Mutating a minibinder against the arsenate reductase ArsC

The target is the arsenate reductase ArsC from Gilvimarinus.

Target sequence: MKILFVCTHNACRSVLAEVVARDLGNGRIQSASAGSAPAGRIHPLTLNFLRGKGVATDGLSSQGMDEFESFAPDLVITVCDRAAGESCPLWMGDTAKAHWGLPDPSHTEGGPVAVATAFDNVYQLISKRVEKMLAEPLESMSPDELQSLANRVAEQVPA

Starting minibinder sequence: SYLEAYERAFAAFMRLDRRLFRGEELSPEERREYDRLYDALVRLGPILIAQARADERRRRRRQ

This is the structural model for those sequences.
């Protein structure tokens, strides 16, 4: 199944979610990420964190939502509260939608260690949510079932 | 040391980054500095963050 993760700038939280869903999904999830006002570059602390985990980053980018009409996601998940309040493009009208609010680790107070810890915590939160999704028969779910599942997962694993 | 230099670059970057996050514009000179700091953090961060975490763990165990 195809999941599009959305945050306003597509520089941090949505990129982390794309990576986790891709890696834990092990072929069951094809993931992407986008922004309503993309920054154009991934945040350097996001790159630092992912590379420190041994994750390949060369296929990741900060890009606009209109790039993903042809991707045709089965599920769109907003990961920041600002993005959840924004209007959806028309092409997303009938797509299953959920909100997985996440704290912003890239603007955590403190030095590099405090920020790295914040990244670890967000990464684990996303991992737990994705694992709960994968425990279900995603491939046979209707759009309404996917939407209900994804929103329930956020409630079961709060920020 | 390299870690001290990294921590200074981190702090300088975060000051400029928070201004952009708040919607402020950076001057051309400040934008060049932002880009230089971006590149430095990306190159050095993974190794130096791991070193900083290890040093902090050793300090905590001694307390």
């Amino acid at each position: 199944m195809k999941i599009l993760f959305v945050c306003t700038h597509n520089a941090c939280r949505s990129v982390l979610a794309e990576v986790v869903a891709r890696d834990l999904g092990n072929g069951r999830i094809q993931s992407a990420s986008a922004g309503s006002a993309p920054a154009g570059r991934i945040h350097p602390l996001t790159l630092n964190f992912l590379r420190g985990k041994g994750v390949a980053t060369d296929g990741l980018s900060s890009q606009g939502m209109d790039e993903f009409e042809s991707f045709a996601p089965d599920l769109v998940i907003t990961v920041c509260d600002r993005a959840a309040g924004e209007s959806c493009p028309l092409w997303m009208g009938d797509t299953a939608k959920a909100h997985w609010g996440l704290p912003d680790p890239s603007h955590t107070e403190g030095g590099p260690v405090a920020v790295a810890t914040a990244f670890d915590n967000v990464y684990q939160l996303i991992s737990k949510r994705v694992e709960k999704m994968l425990a279900e028969p995603l491939e046979s779910m209707s759009p309404d079932e996917l939407q209900s599942l994804a929103n329930r997962v956020a409630e079961q694993v709060p920020a | 040391s390299y870690l001290e230099a990294y921590e200074r670059a981190f702090a300088a970057f975060m000051r400029l980054d928070r201004r952009l996050f708040r919607g402020e514009e950076l001057s051309p000179e400040e934008r060049r500095e932002y880009d230089r700091l971006y590149d430095a953090l990306v190159r050095l961060g993974p190794i130096l963050i791991a070193q900083a975490r290890a040093d902090e763990r050793r300090r905590r165990r001694r307390q």

Every structure and every change in binding described here is a computed prediction, and none has been measured.

The first variant changes Met14 to His in the binder's first helix, and its predicted affinity for the target decreases relative to the starting design, our initial incumbent. Met14 lies against the target's Leu45, whereas the histidine rests on the target's His107, and the binder's Val42 also loses touch with the target's Leu47. A flexible, nonpolar methionine probably fits this spot better than a rigid, polar ring, so Met14 stays.

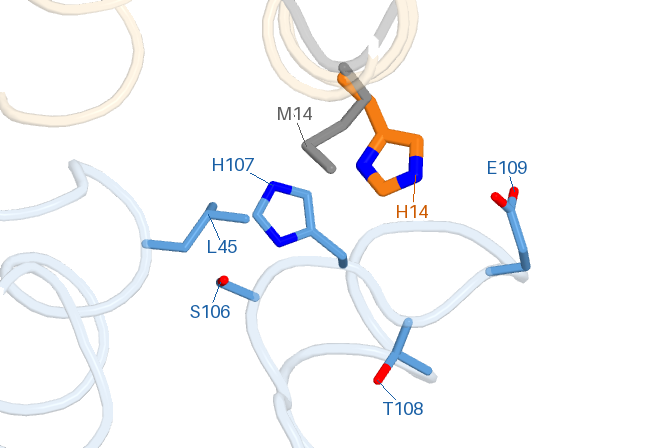
Met14 to His near the target's Leu45 and His107, with the old side chain in gray, the new one in orange and target residues in blue. The close-ups each come from a single predicted structure, whose polar contacts are dashed; a bond that most other predictions lack is treated as absent in the text.

The Phe21 to Tyr variant behaves in the model as a binder equivalent to the incumbent. Phe21, farther along the first helix, leans on His107 in a target loop, and tyrosine does the same. The added hydroxyl finds no hydrogen-bonding partner on the target, which may be why it brings no benefit. A tie leaves the incumbent in place.

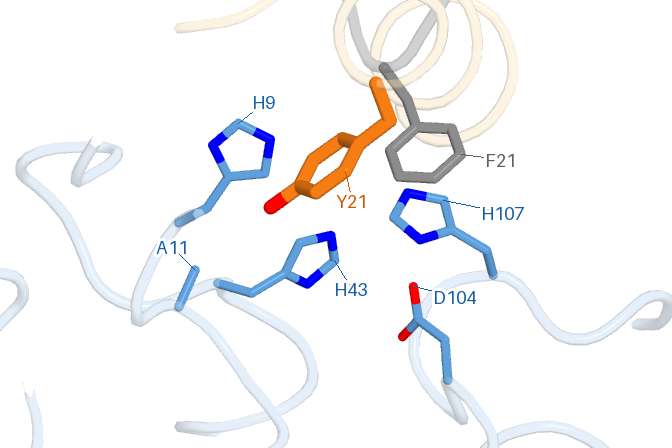
Phe21 to Tyr, with target residues including His9, His43 and His107.

Under the Phe21 to Trp mutation, computed affinity holds steady. The larger indole ring also meets the target's His107 and picks up no further partner. The position seems to have room for a bigger aromatic group without rewarding it, and Phe21 is retained.

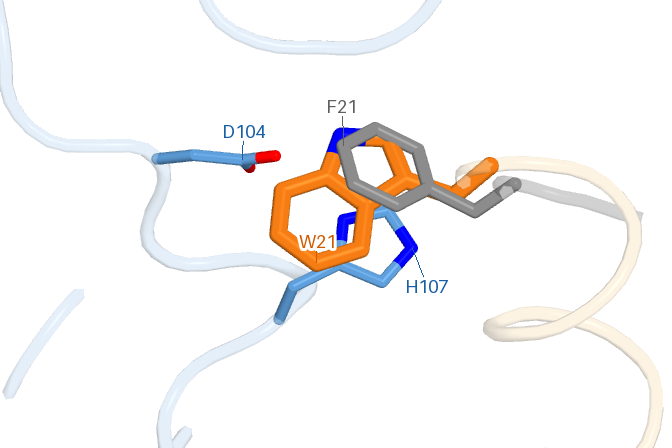
Phe21 to Trp beside the target's Asp104 and His107.

Engineered into the incumbent's second helix, the Val42 to Ser mutation is predicted to loosen binding greatly. Valine sits against Pro44 and Leu47 on a target helix. With serine that packing disappears, and the residue's backbone hydrogen-bonds to the target's Arg51 instead. A small polar side chain is probably a poor cover for this nonpolar patch, and the variant is dropped.

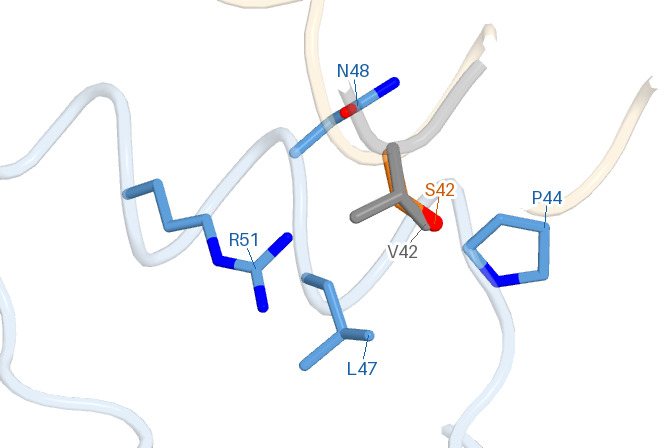
Val42 to Ser, with the target's Pro44, Leu47, Asn48 and Arg51.

The predicted affinity of the Phe13 to Ile variant falls sharply. Both side chains reach from the first helix to the target's Pro44, and the variant even adds a hydrogen bond from the binder's Arg53 to the backbone of the target's Ala116, so the contacts alone do not explain the loss. One possibility is that a flat aromatic face fits against proline better than a branched chain does. Phe13 stays.

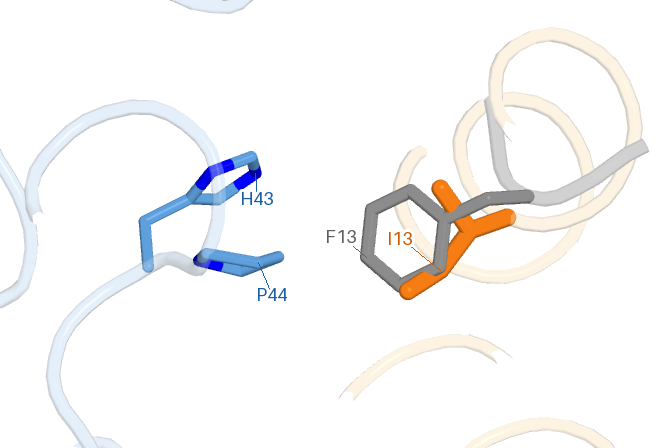
Phe13 to Ile next to the target's His43 and Pro44.

The Phe21 to Glu variant is modelled as a compromised binder. Where phenylalanine rests on the target's His107, glutamate only grazes that residue and His9, and the binder's Val42 again parts from the target's Leu47. Read alongside tyrosine and tryptophan, this suggests that position 21 benefits from a broad ring against the histidine, which a carboxylate cannot supply. The incumbent stands.

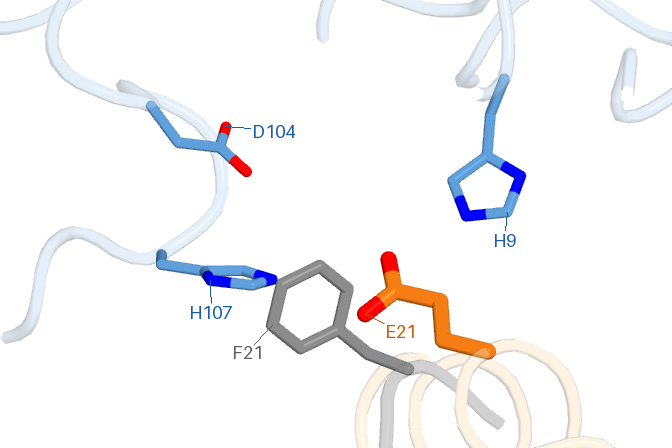
Phe21 to Glu, with the target's His9, Asp104 and His107.

Under the Leu41 to Arg mutation, expected affinity drops steeply. Leu41, in the second helix, hydrogen-bonds to the target's Asn48 through its backbone, but the variant has no reliable binding pose from which to read new contacts. Arginine has the same backbone atoms, so the trouble presumably lies in accommodating a long, charged side chain, perhaps within the binder's own fold. Leucine is kept.

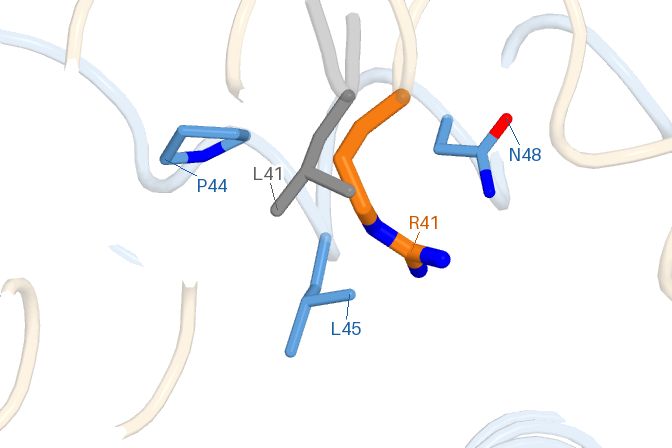
Leu41 to Arg, with the target's Pro44, Leu45 and Asn48.

Introduced into the incumbent, the Gly45 to Asn mutation tightens predicted binding. Glycine, in the second helix, scarcely reaches the target's Asn48, while the new asparagine lies against it, as the binder's Tyr6 now does too. Some packing is given up elsewhere: the binder's Glu7 leaves the target's Pro112, Val42 leaves Leu47, and Pro46 leaves Asn48. Filling the gap beside Asn48 with a compact polar group apparently outweighs those losses. This variant becomes the incumbent, and Asn45 is carried forward.

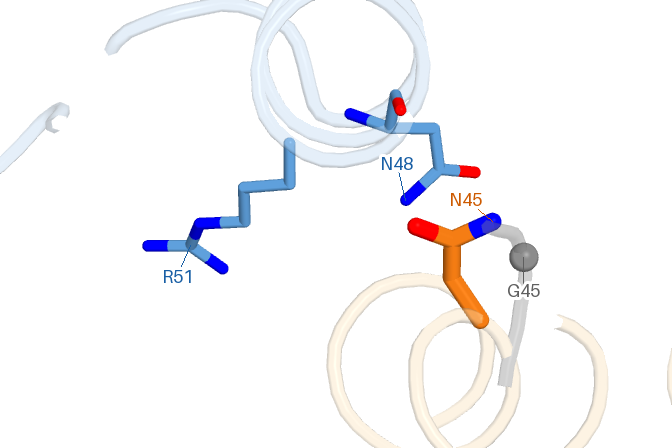
Gly45 to Asn beside the target's Asn48 and Arg51.

The Ala52 to Arg variant's computed affinity is maintained at about the level of the new incumbent. Ala52, farther along the second helix, has no lasting contact with the target, and arginine merely brushes the target's Gly52. A long side chain at the edge of the interface probably remains mostly in solvent. The mutation is not adopted.

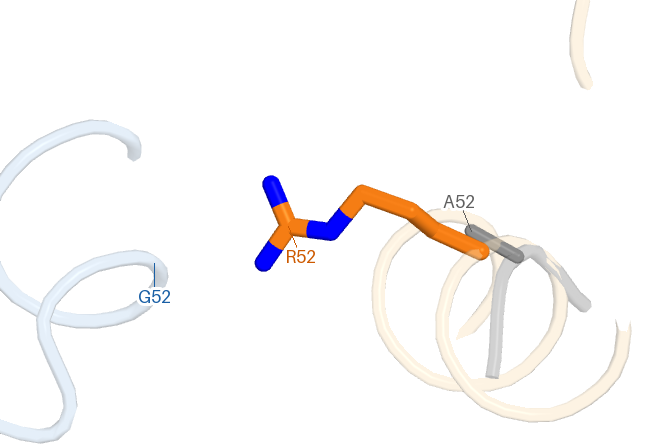
Ala52 to Arg near the target's Gly52.

The Gln51 to Met variant behaves, by prediction, as a severely compromised binder. Neither side chain at this second-helix position keeps hold of the target, yet packing is lost elsewhere, between the binder's Tyr6 and the target's Asn48 and between the binder's Phe13 and the target's His43. The effect appears indirect, and the contacts do not reveal its cause. Gln51 stays, a reminder that a residue outside the interface is not necessarily free to change.

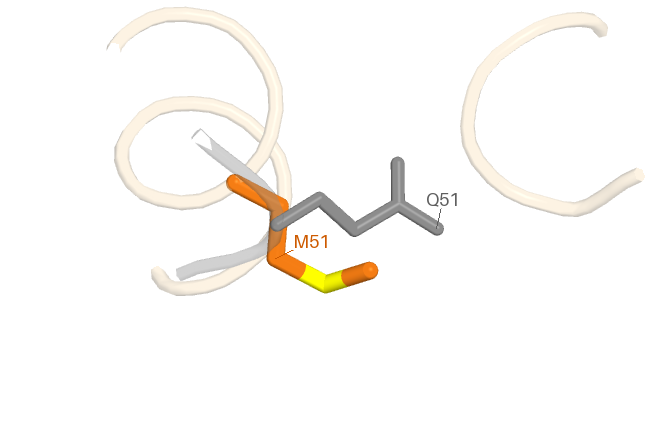
Gln51 to Met, with the old binder laid onto the new pose and no target residue close enough to draw.

Under the Tyr38 to Arg mutation, modelled affinity goes down by a wide margin. From the second helix, Tyr38 lies against the target's Arg41 and Pro44 and hydrogen-bonds to the backbone of its Ile42. With arginine the binder adopts a different pose, in which the new positive charge sits near the like charge of the target's Arg51. Losing the tyrosine's combined packing and hydrogen bonding likely unseats the binder, and the variant is set aside.

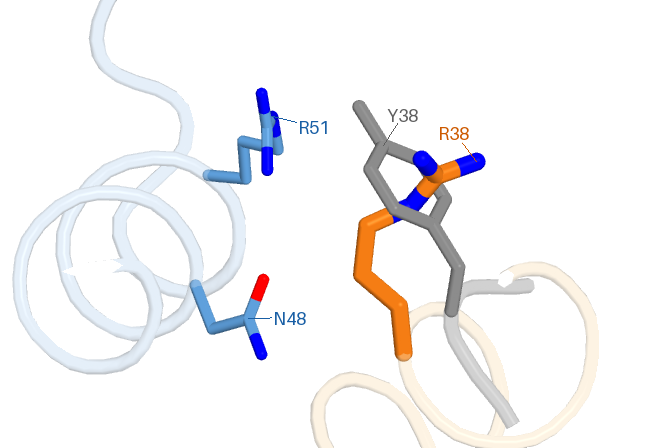
Tyr38 to Arg with the target's Asn48 and Arg51, the old binder laid onto the new pose.

Built into the incumbent, the Tyr38 to Ile mutation is also predicted to loosen binding greatly. The pose again changes, and in place of tyrosine's contacts the isoleucine only skims the target's Asn48 and Arg51. Because an uncharged replacement also fares so poorly, repulsion is unlikely to be the whole story for arginine. Both lack the ring and hydroxyl that seem to anchor Tyr38, which is retained.

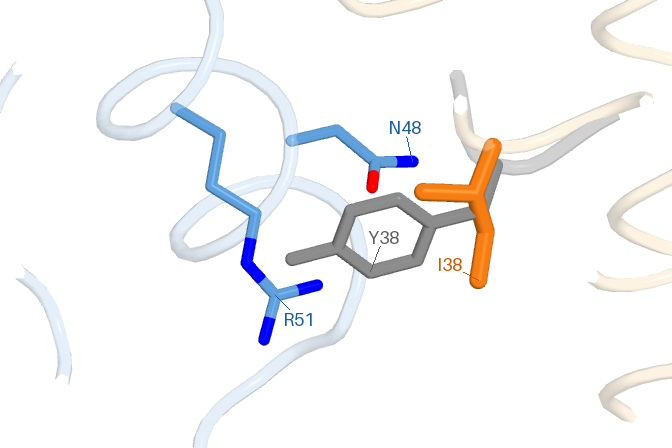
Tyr38 to Ile with the target's Asn48 and Arg51, the old binder laid onto the new pose.

The Asp17 to Asn variant's expected affinity decreases drastically. Asp17, in the first helix, hydrogen-bonds to His43 and His107, bridging separate target loops, and with asparagine no dependable pose emerges. The side chains are nearly the same size, but the amide has no charge and trades an acceptor oxygen for a donor group. The histidines therefore seem to call for a carboxylate, and Asp17 stays.

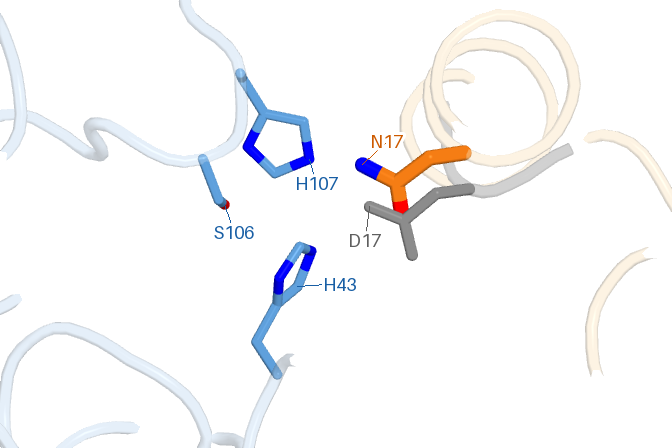
Asp17 to Asn, with the target's His43, Ser106 and His107.

The Arg19 to Lys variant is predicted to bind about as well as the incumbent. Neither residue engages the target steadily from this spot on the first helix, and the swap preserves the positive charge, so little difference is a reasonable result. The incumbent keeps Arg19.

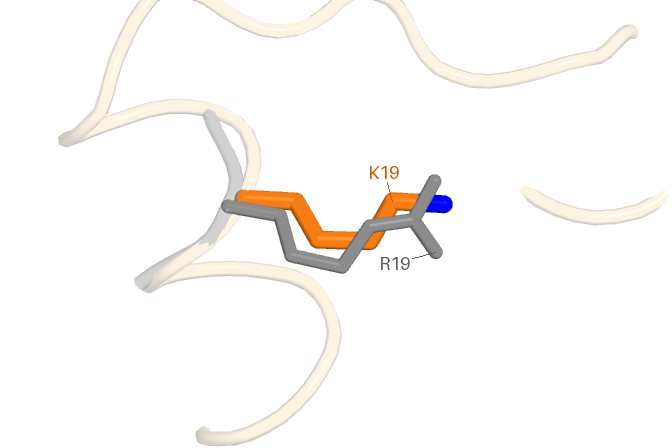
Arg19 to Lys, with no target residue close enough to draw.

Under the Asp17 to Tyr mutation, computed affinity falls a long way. Tyrosine rests on the target's His43 in place of aspartate's hydrogen bonds, and the pose shifts. The binder's Phe21 gains the target's His9, and the backbones of its Val42 and Leu44 hydrogen-bond to the target's Arg51 and Asn48, respectively. However, the binder's Tyr6 lets go of Asn48, and its Arg18 loses a hydrogen bond to the backbone of the target's Thr108. As with asparagine, the missing carboxylate is the likely cause, here perhaps compounded by bulk. Asp17 is kept.

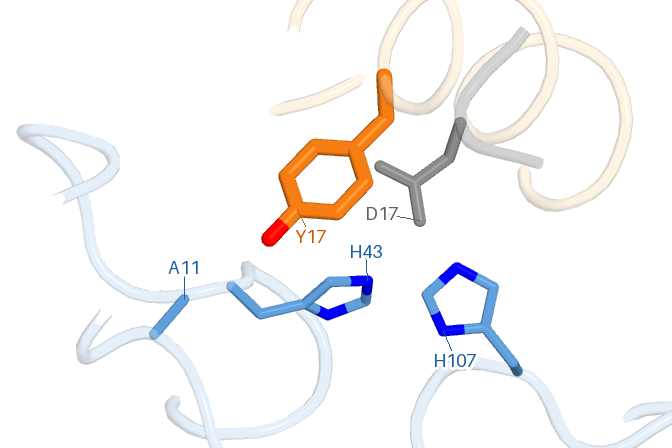
Asp17 to Tyr, with the target's Ala11, His43 and His107.

Engineered into the incumbent, the Pro46 to Asp mutation is predicted to tighten binding. Pro46, in the second helix, has no stable target contact in the incumbent, whereas aspartate forms a salt bridge with the target's Arg51. The neighboring binder residue Asn45 gains a hydrogen bond to the backbone of the target's Asn48, although Tyr6 stops packing against that residue. The charge pairing is the likely benefit, and removing a proline may also let the helix settle. Asp46 is carried forward.

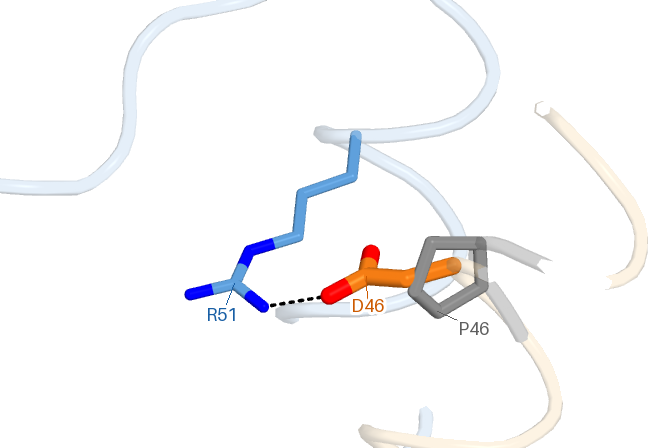
Pro46 to Asp beside the target's Arg51.

The best design overall thus combines Gly45 to Asn with Pro46 to Asp. It is predicted to bind far better than the starting design, with a confidently modelled interface.

Final minibinder sequence: SYLEAYERAFAAFMRLDRRLFRGEELSPEERREYDRLYDALVRLNDILIAQARADERRRRRRQ

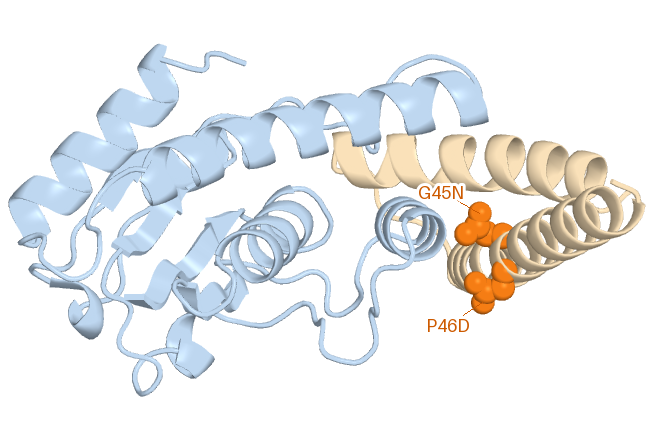
The whole final complex, with the target in pale blue, the binder in pale orange and the side chains that differ from the start as orange spheres.

Against this target, the predictions favor a binder that holds Asp17 between the target's His43 and His107 and sets Tyr38 against its Arg41, Ile42 and Pro44. Around these anchors they favor Phe13 and Val42 on the target's Pro44, methionine over histidine at binder position 14, leucine over arginine at 41, and an aromatic ring at 21, where Phe, Tyr and Trp perform alike. The binder's Phe10 on the target's Leu45, Pro112 and Val115, its Tyr6 at Asn48, its Arg18 at Thr108 and its Asp35 at Arg41 persist in the final model, though their importance is untested.

The predicted gains come from polar partners for the target's Asn48 and Arg51, namely asparagine at binder position 45 and aspartate at 46. The predictions argue against removing the carboxylate at 17, giving up the aromatic rings at 13, 21 or 38, making 42 small and polar, or assuming that a residue such as Gln51 can be changed safely because it does not touch the target.